# Fitting a minibinder to a Legionella DNA-binding regulator

How does a small protein cover a greasy stretch of helices with charged groups along its edges? Nonpolar side chains must fill the space without crowding it, and any charge that loses its water needs a partner. That is the problem posed by this site on the global DNA-binding transcriptional dual regulator from Legionella feeleii.

Target sequence, possibly one domain of the protein: MSPVTETKSQSLMENNSFAQAIESEIRRFEKHDGISLYGLIMETVERALLQTIMNKCLYNQSRAARMLGLSRTNLRLKLRHYFGDKYFKGQVQL

Starting binder, 81 residues: MTLKDLVGLAKLLAKMAKRTPSKKRKRELKDVFEFVMAAFSILKELEEEDEDEDSEAEIEEAEEEFMEYYEEFIEIVEAAS

Backbone model:
């Protein structure tokens, strides 16, 4: 029995429905005054940016970190935060 | 995500600035727009690496559109100060 939540998130990013996803978040924001607009949009944009950059850099984390102006350590923290183990599956763990 | 996706988001942010009377929310929108501008810059650099003639024209068009929405947005936000 497999969780499919990560697949849904990735499909949303890949569907070229980026503006629709943002607009949906904003409609939720307008209904719930306690939600930070900054956090809602910033996370959505950052997630999409990281996915796009990783694909373009052919998953080269050092190159992606340089393009983002981040240390490799900070990039890896963000990749783990947004995508779990997606970009770490090729690494050997004993 | 493409440069055109970010142009669509810039348009949405300008629309939201017109809609909200709140100075606080306009300031939040400005912080968001500046983050989106940084993202646009990074993605533009990436797309320039895949150079061909059609790509360059599309990049220039997207950037022009993006900056038009940013200028519209700033005019709205600064008028509220």

Every structure and every verdict on binding here comes from computation, with nothing measured.

At the start, the binder's first helix lies against target F18, I22, E23 and I26. Its second runs from target L37 and Y38, past V45 and L49, to K56, R63 and M67. Each design changes the incumbent, the best design so far, and is compared with it.

## Design 1: D to N at position 5, F to L at position 35

What comes of neutralizing a charge in the first helix and shrinking an aromatic residue in the second?

Result: The design ranks far worse. Binder D5 originally rests on target F18, and binder F35 spans target M42, V45 and E46. After the changes, the binder cannot be placed with confidence, so neither can be singled out. The starting design remains the incumbent.

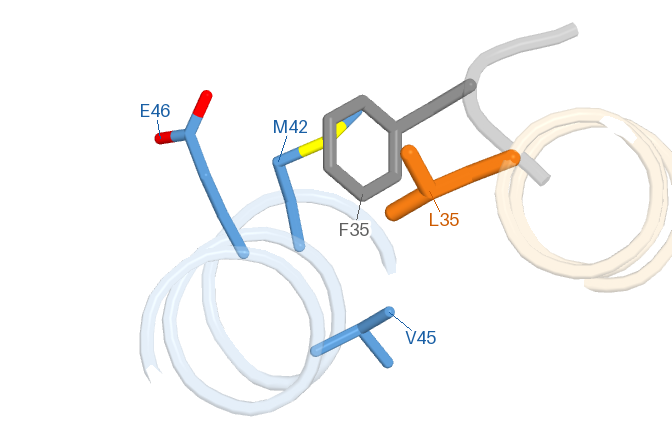
F to L at position 35 near target M42, V45 and E46, with the old side chain gray, the new one orange and target residues blue. These views use one predicted model apiece and draw its polar contacts as dashes; the discussion ignores those that don't recur across predictions.

## Design 2: R to E at position 19, D to L at position 50

How does the binder take a charge reversal and a swap from acid to hydrocarbon?

Result: It ranks better, and both changes are kept. Position 19 makes no lasting contact either way. Position 50, late in the second helix, trades a salt bridge with target K56 for packing against it. Lysine's long hydrocarbon stem may suit leucine, though the charge reversal could also contribute.

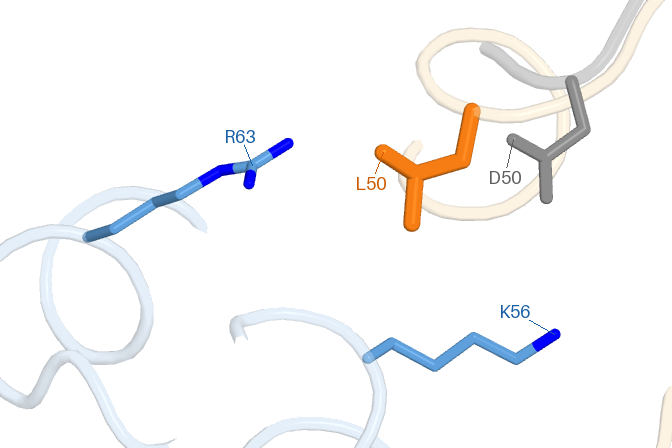
D to L at position 50, with target K56 and R63.

## Design 3: L to Y at position 13, L to A at position 46

What if one leucine grows while another shrinks?

Result: The ranking holds about level, and neither change is kept. Binder Y13 settles against target I41, which leucine only grazes. Binder A46 largely withdraws from target I53, K56 and M67, while binder L43 and E47 reach K56. Some packing on target L37 disappears, so gains and losses may cancel.

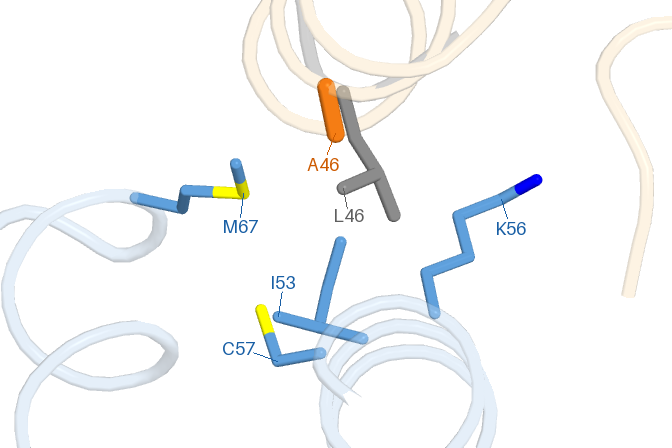
L to A at position 46, with target I53, K56, C57 and M67.

## Design 4: R to Y at position 25, V to L at position 32

How do an aromatic ring and a longer aliphatic side chain fare in the second helix?

Result: This pair ranks far worse and is dropped. Binder R25 forms a salt bridge with target E30 and lies against L37; tyrosine loses the bridge and only brushes L37. Binder L32 adds target M42 to valine's contacts with Y38 and I41. The lost bridge, crowding at 32, or both could be responsible.

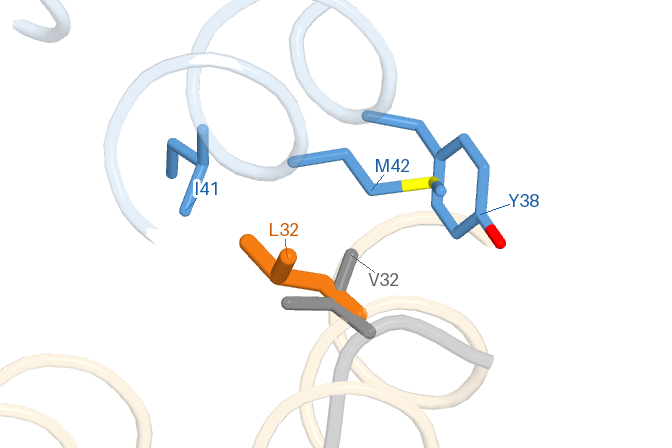
V to L at position 32, with target Y38, I41 and M42.

## Design 5: E to Q at position 19, F to H at position 35, L to F at position 46

What follows from an amide and two new rings?

Result: The design ranks worse, leaving the incumbent in place. Position 19 stays off the interface. Binder H35 keeps target M42 but loses V45 and E46, suggesting that a smaller, polar ring covers this patch poorly. Binder F46 adds target C57, while binder L50 loses target K56.

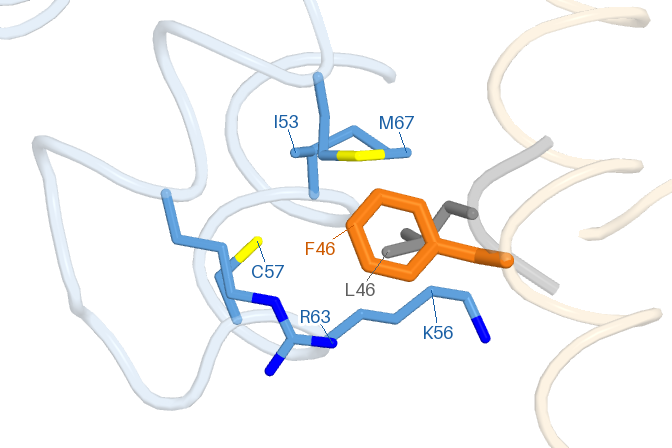
L to F at position 46, with target I53, K56, C57, R63 and M67.

## Design 6: G to A at position 8, E to R at position 45

What do an added methyl group and a reversed charge do?

Result: Together they rank better and give a new incumbent. Binder G8 merely grazes target A19, whereas alanine, which also favors helices, nestles against target M13 and N16. Binder R45 turns a glancing contact with target M67 into packing and a hydrogen bond to its backbone. Binder D5 also gains a hydrogen bond to target N16. Either change could explain the gain.

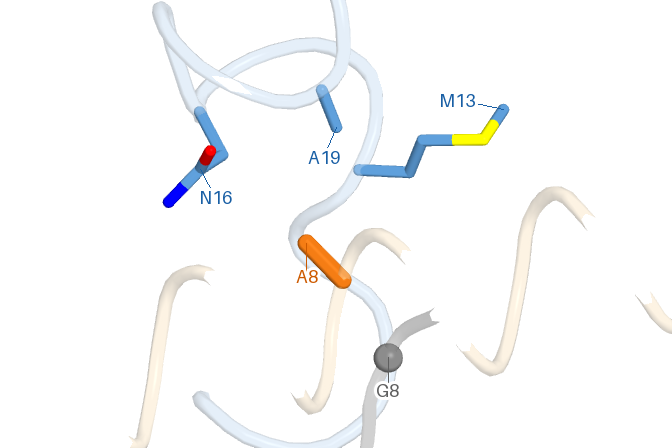
G to A at position 8, with target M13, N16 and A19.

## Design 7: K to R at position 15, E to L at position 48

Does it matter which base sits at 15, or whether 48 is charged?

Result: The ranking scarcely moves, and the incumbent stays. Like lysine, binder R15 pairs with target E23 while lying near the positive target R27. Position 48 has no stable contact before or after.

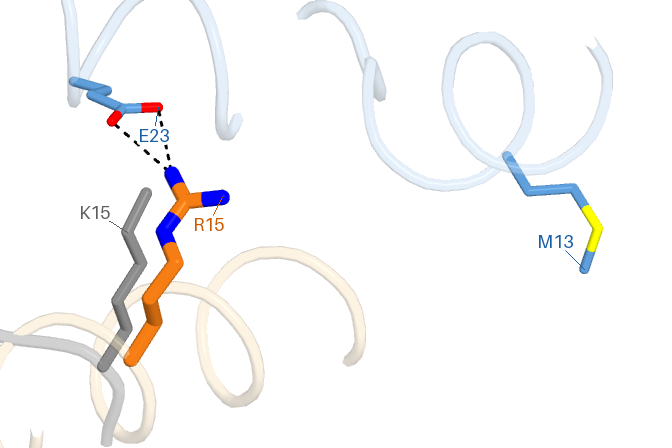
K to R at position 15, with target M13 and E23.

## Design 8: K to E at position 11, K to R at position 15, L to A at position 46

What happens when a charge reversal in the first helix joins two familiar changes?

Result: The trio ranks better and is carried forward. Binder K11 only skims target Q10 and M13. Glutamate packs against target S11 and M13, and hydrogen-bonds to S11 and the backbone of L12 and M13, where amide groups can suit a carboxylate. Binder R15 keeps its salt bridge and adds target M13. Binder A46 retains only target M67, while binder L43 reaches target K56. The two familiar changes each appear earlier in level designs, which points toward E11 without isolating it.

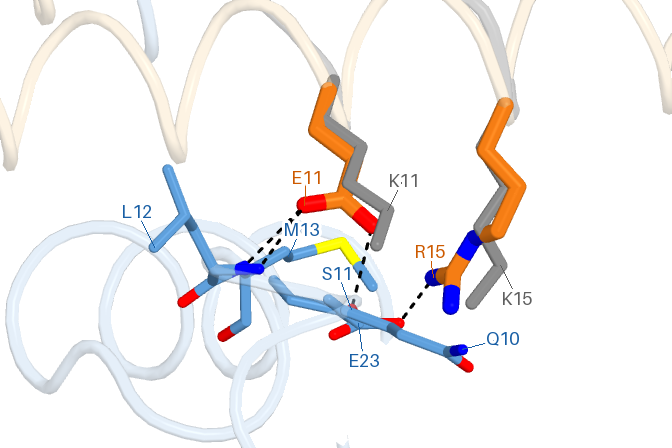
K to E at position 11 and K to R at position 15, with target Q10, S11, L12, M13 and E23.

## Design 9: V to L at position 36, I to V at position 42, A to R at position 46

How does the second helix respond to redistributed bulk and an added charge?

Result: It ranks far worse, and nothing is kept. Binder L36 firms up a faint contact with target V45, but binder V42 loses isoleucine's contacts with target L49 and L68. Binder R46 hydrogen-bonds to the backbone of target K56 yet approaches target R63, and binder L43 and L50 lose K56. Repulsion and lost packing are both plausible causes.

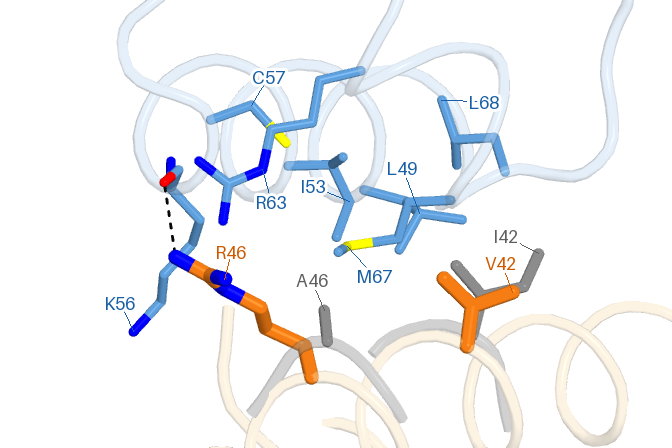
I to V at position 42 and A to R at position 46, with target L49, I53, K56, C57, R63, M67 and L68.

## Design 10: D to S at position 5, V to E at position 32

What if one acid leaves the first helix and another enters the second?

Result: The design ranks far worse and is set aside. In the incumbent, binder D5 hydrogen-bonds to target N16, and binder V32 sits among target Y38, I41 and M42. The changed binder has no reliably predicted placement. Burying a charge in that nonpolar patch is probably costly, though losing D5 may matter too.

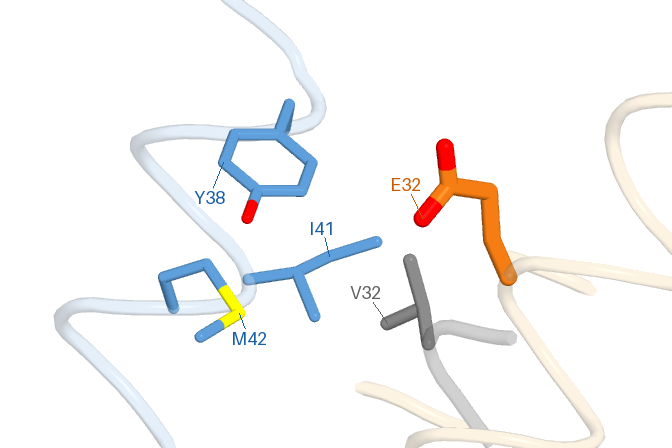
V to E at position 32, with target Y38, I41 and M42.

## Design 11: D to L at position 5, L to M at position 43

How do a nonpolar residue at 5 and a more flexible one at 43 fare?

Result: They rank far worse, so the incumbent stands. Binder L5 still touches target F18 but cannot hydrogen-bond to N16, and nearby packing on target L12 and F18 falls away. Binder M43 moves from target K56 to L49 and T52. Either disturbance could account for the drop.

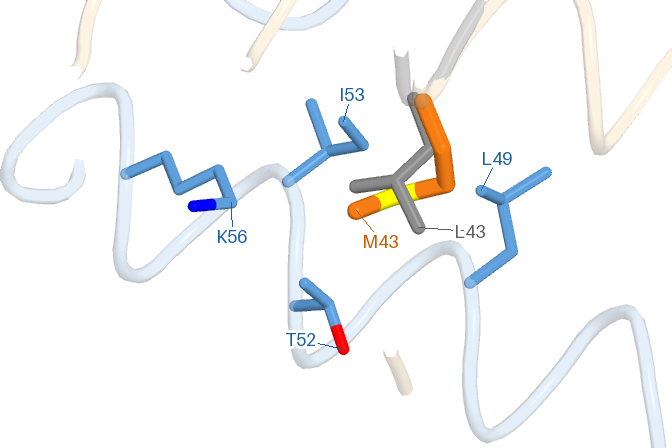
L to M at position 43, with target L49, T52, I53 and K56.

## Design 12: K to E at position 4, L to V at position 9

What do a charge reversal and a shorter side chain do in the first helix?

Result: The design ranks about the same and is not adopted. Binder K4 grazes target N16, whereas E4 rests on target L12. Binder V9 exchanges target I22 and I41 for F18, while binder L12 picks up I22, perhaps compensating.

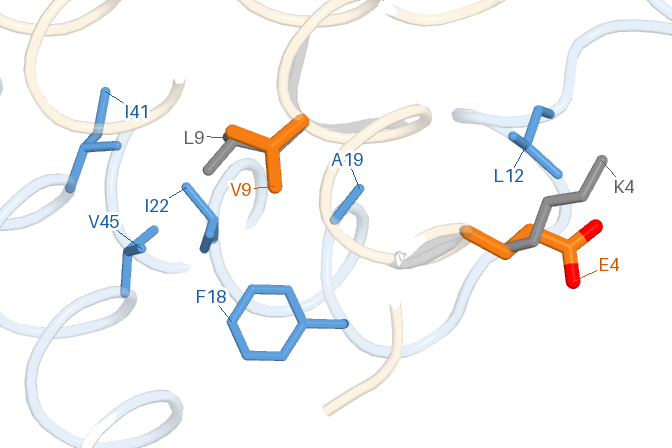
L to V at position 9 and K to E at position 4, with target L12, F18, A19, I22, I41 and V45.

## Design 13: V to A at position 32

What does trimming this side chain to a methyl group do?

Result: Alanine ranks better and enters the incumbent, and the credit belongs to this one change. Binder A32 keeps target Y38 and I41 while giving up M42, and a little packing elsewhere also goes. A tight space that prefers a small side chain would fit this outcome, as well as those of the leucine and glutamate designs.

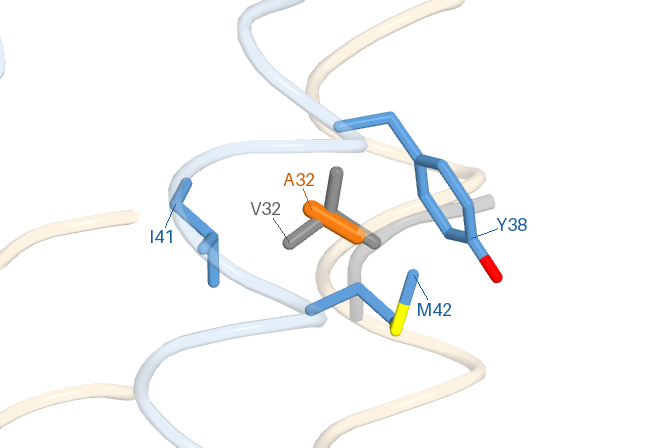
V to A at position 32, with target Y38, I41 and M42.

## Design 14: L to I at position 29, L to F at position 43

What comes of exchanging two leucines for an isomer and a ring?

Result: The pair ranks worse and is discarded. Position 29 stays against target L37. Binder F43 keeps target K56 and adds L49, T52 and I53. The contacts do not explain the decline.

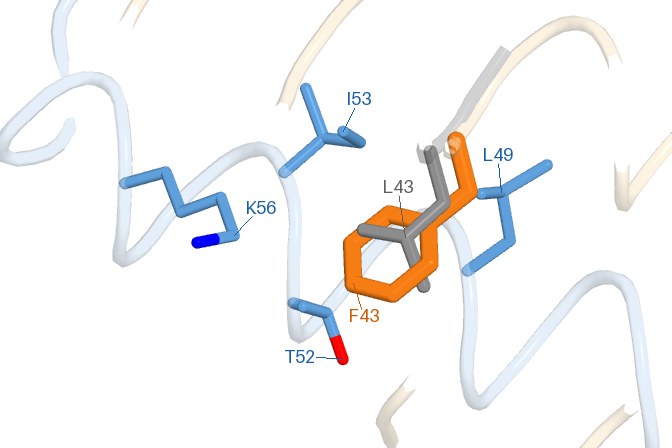
L to F at position 43, with target L49, T52, I53 and K56.

## Design 15: L to V at position 9

How does this valine behave alone?

Result: It ranks level with the incumbent, and leucine stays. Binder V9 keeps target I22 and adds F18 and A19. Either aliphatic side chain seems to suit this nonpolar patch.

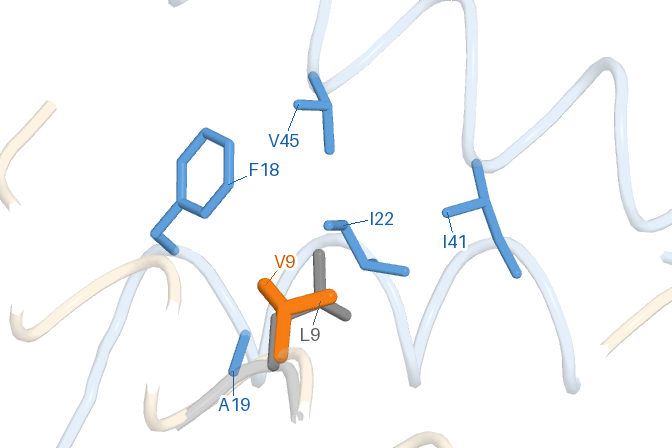
L to V at position 9, with target F18, A19, I22, I41 and V45.

## Design 16: K to E at position 4, E to G at position 51

What if the charge reversal at 4 comes with a glycine in the loop after the second helix?

Result: No clear difference emerges, and neither change is kept. Binder E4 only brushes target L12 and N16. Glycine removes binder E51's salt bridge with target K56, suggesting that this bridge contributes little.

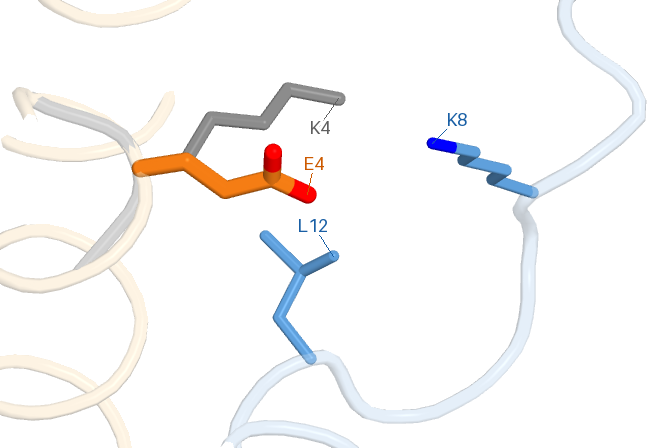
K to E at position 4, with target K8 and L12.

## Design 17: K to E at position 4

And what does this reversal do by itself?

Result: The ranking is essentially unchanged, so lysine remains. Both residues graze target N16, and glutamate also skims target L12. Position 4 appears too peripheral for its charge to matter.

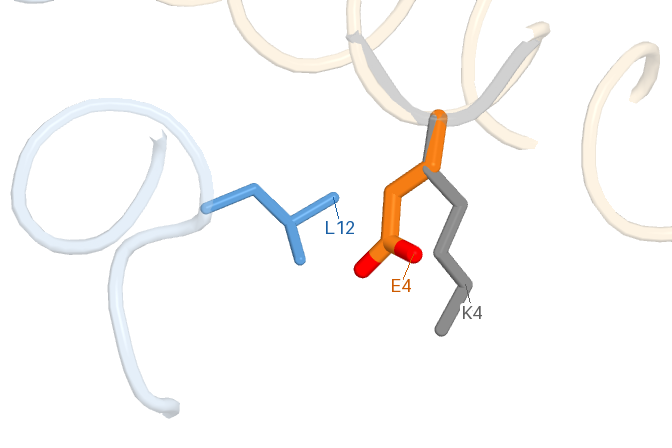
K to E at position 4, with target L12.

## Design 18: E to M at position 65

What does a nonpolar replacement in the third helix do?

Result: It ranks about even and is not retained. Binder M65 lies against target L12, which glutamate hardly reaches, but the added packing brings no clear predicted benefit.

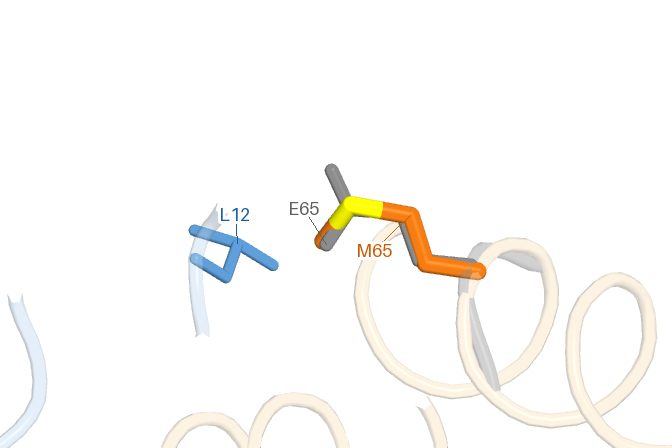
E to M at position 65, with target L12.

## What this target asks of a binder

The overall best is design 13, which ranks far better than the start and has a confidently predicted interface. It differs from the start in carrying A8, E11, R15, E19, A32, R45, A46 and L50.

Final sequence: MTLKDLVALAELLARMAKETPSKKRKRELKDAFEFVMAAFSILKRAEEELEDEDSEAEIEEAEEEFMEYYEEFIEIVEAAS

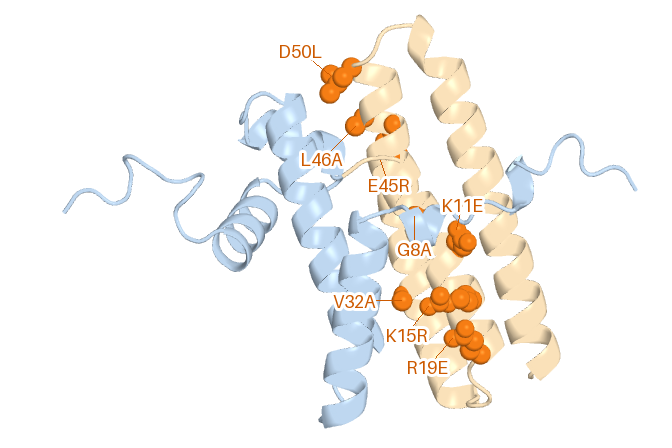
The whole final complex, with the target pale blue, the binder pale orange and side chains that differ from the start as orange spheres.

The predictions favor a nonpolar center sized to fit. The clearest evidence is for alanine at binder position 32, against target Y38 and I41. Binder F35 covers target M42, V45 and E46, and binder I42 meets target L49 and L68. Farther along, binder L43, A46 and L50 pack against target K56 or M67, and position 9 accepts leucine or valine against target I22.

At the edges, the favored designs pair binder D5 with target N16, binder E11 with target S11 and the adjoining backbone, binder R15 with target E23, and binder R25 with target E30. Binder A8 fits beside target L12 and N16. Binder R45 arrives with an improvement, but its hydrogen bond to target M67 does not persist.

The predictions argue against bulk or charge at binder position 32, a large or positive residue at 46, and replacing binder D5, R25, F35, I42 or L43, although each warning comes from designs with several changes. Extra contacts alone do not ensure stronger predicted binding: this target appears to reward the right size and a matched polar partner.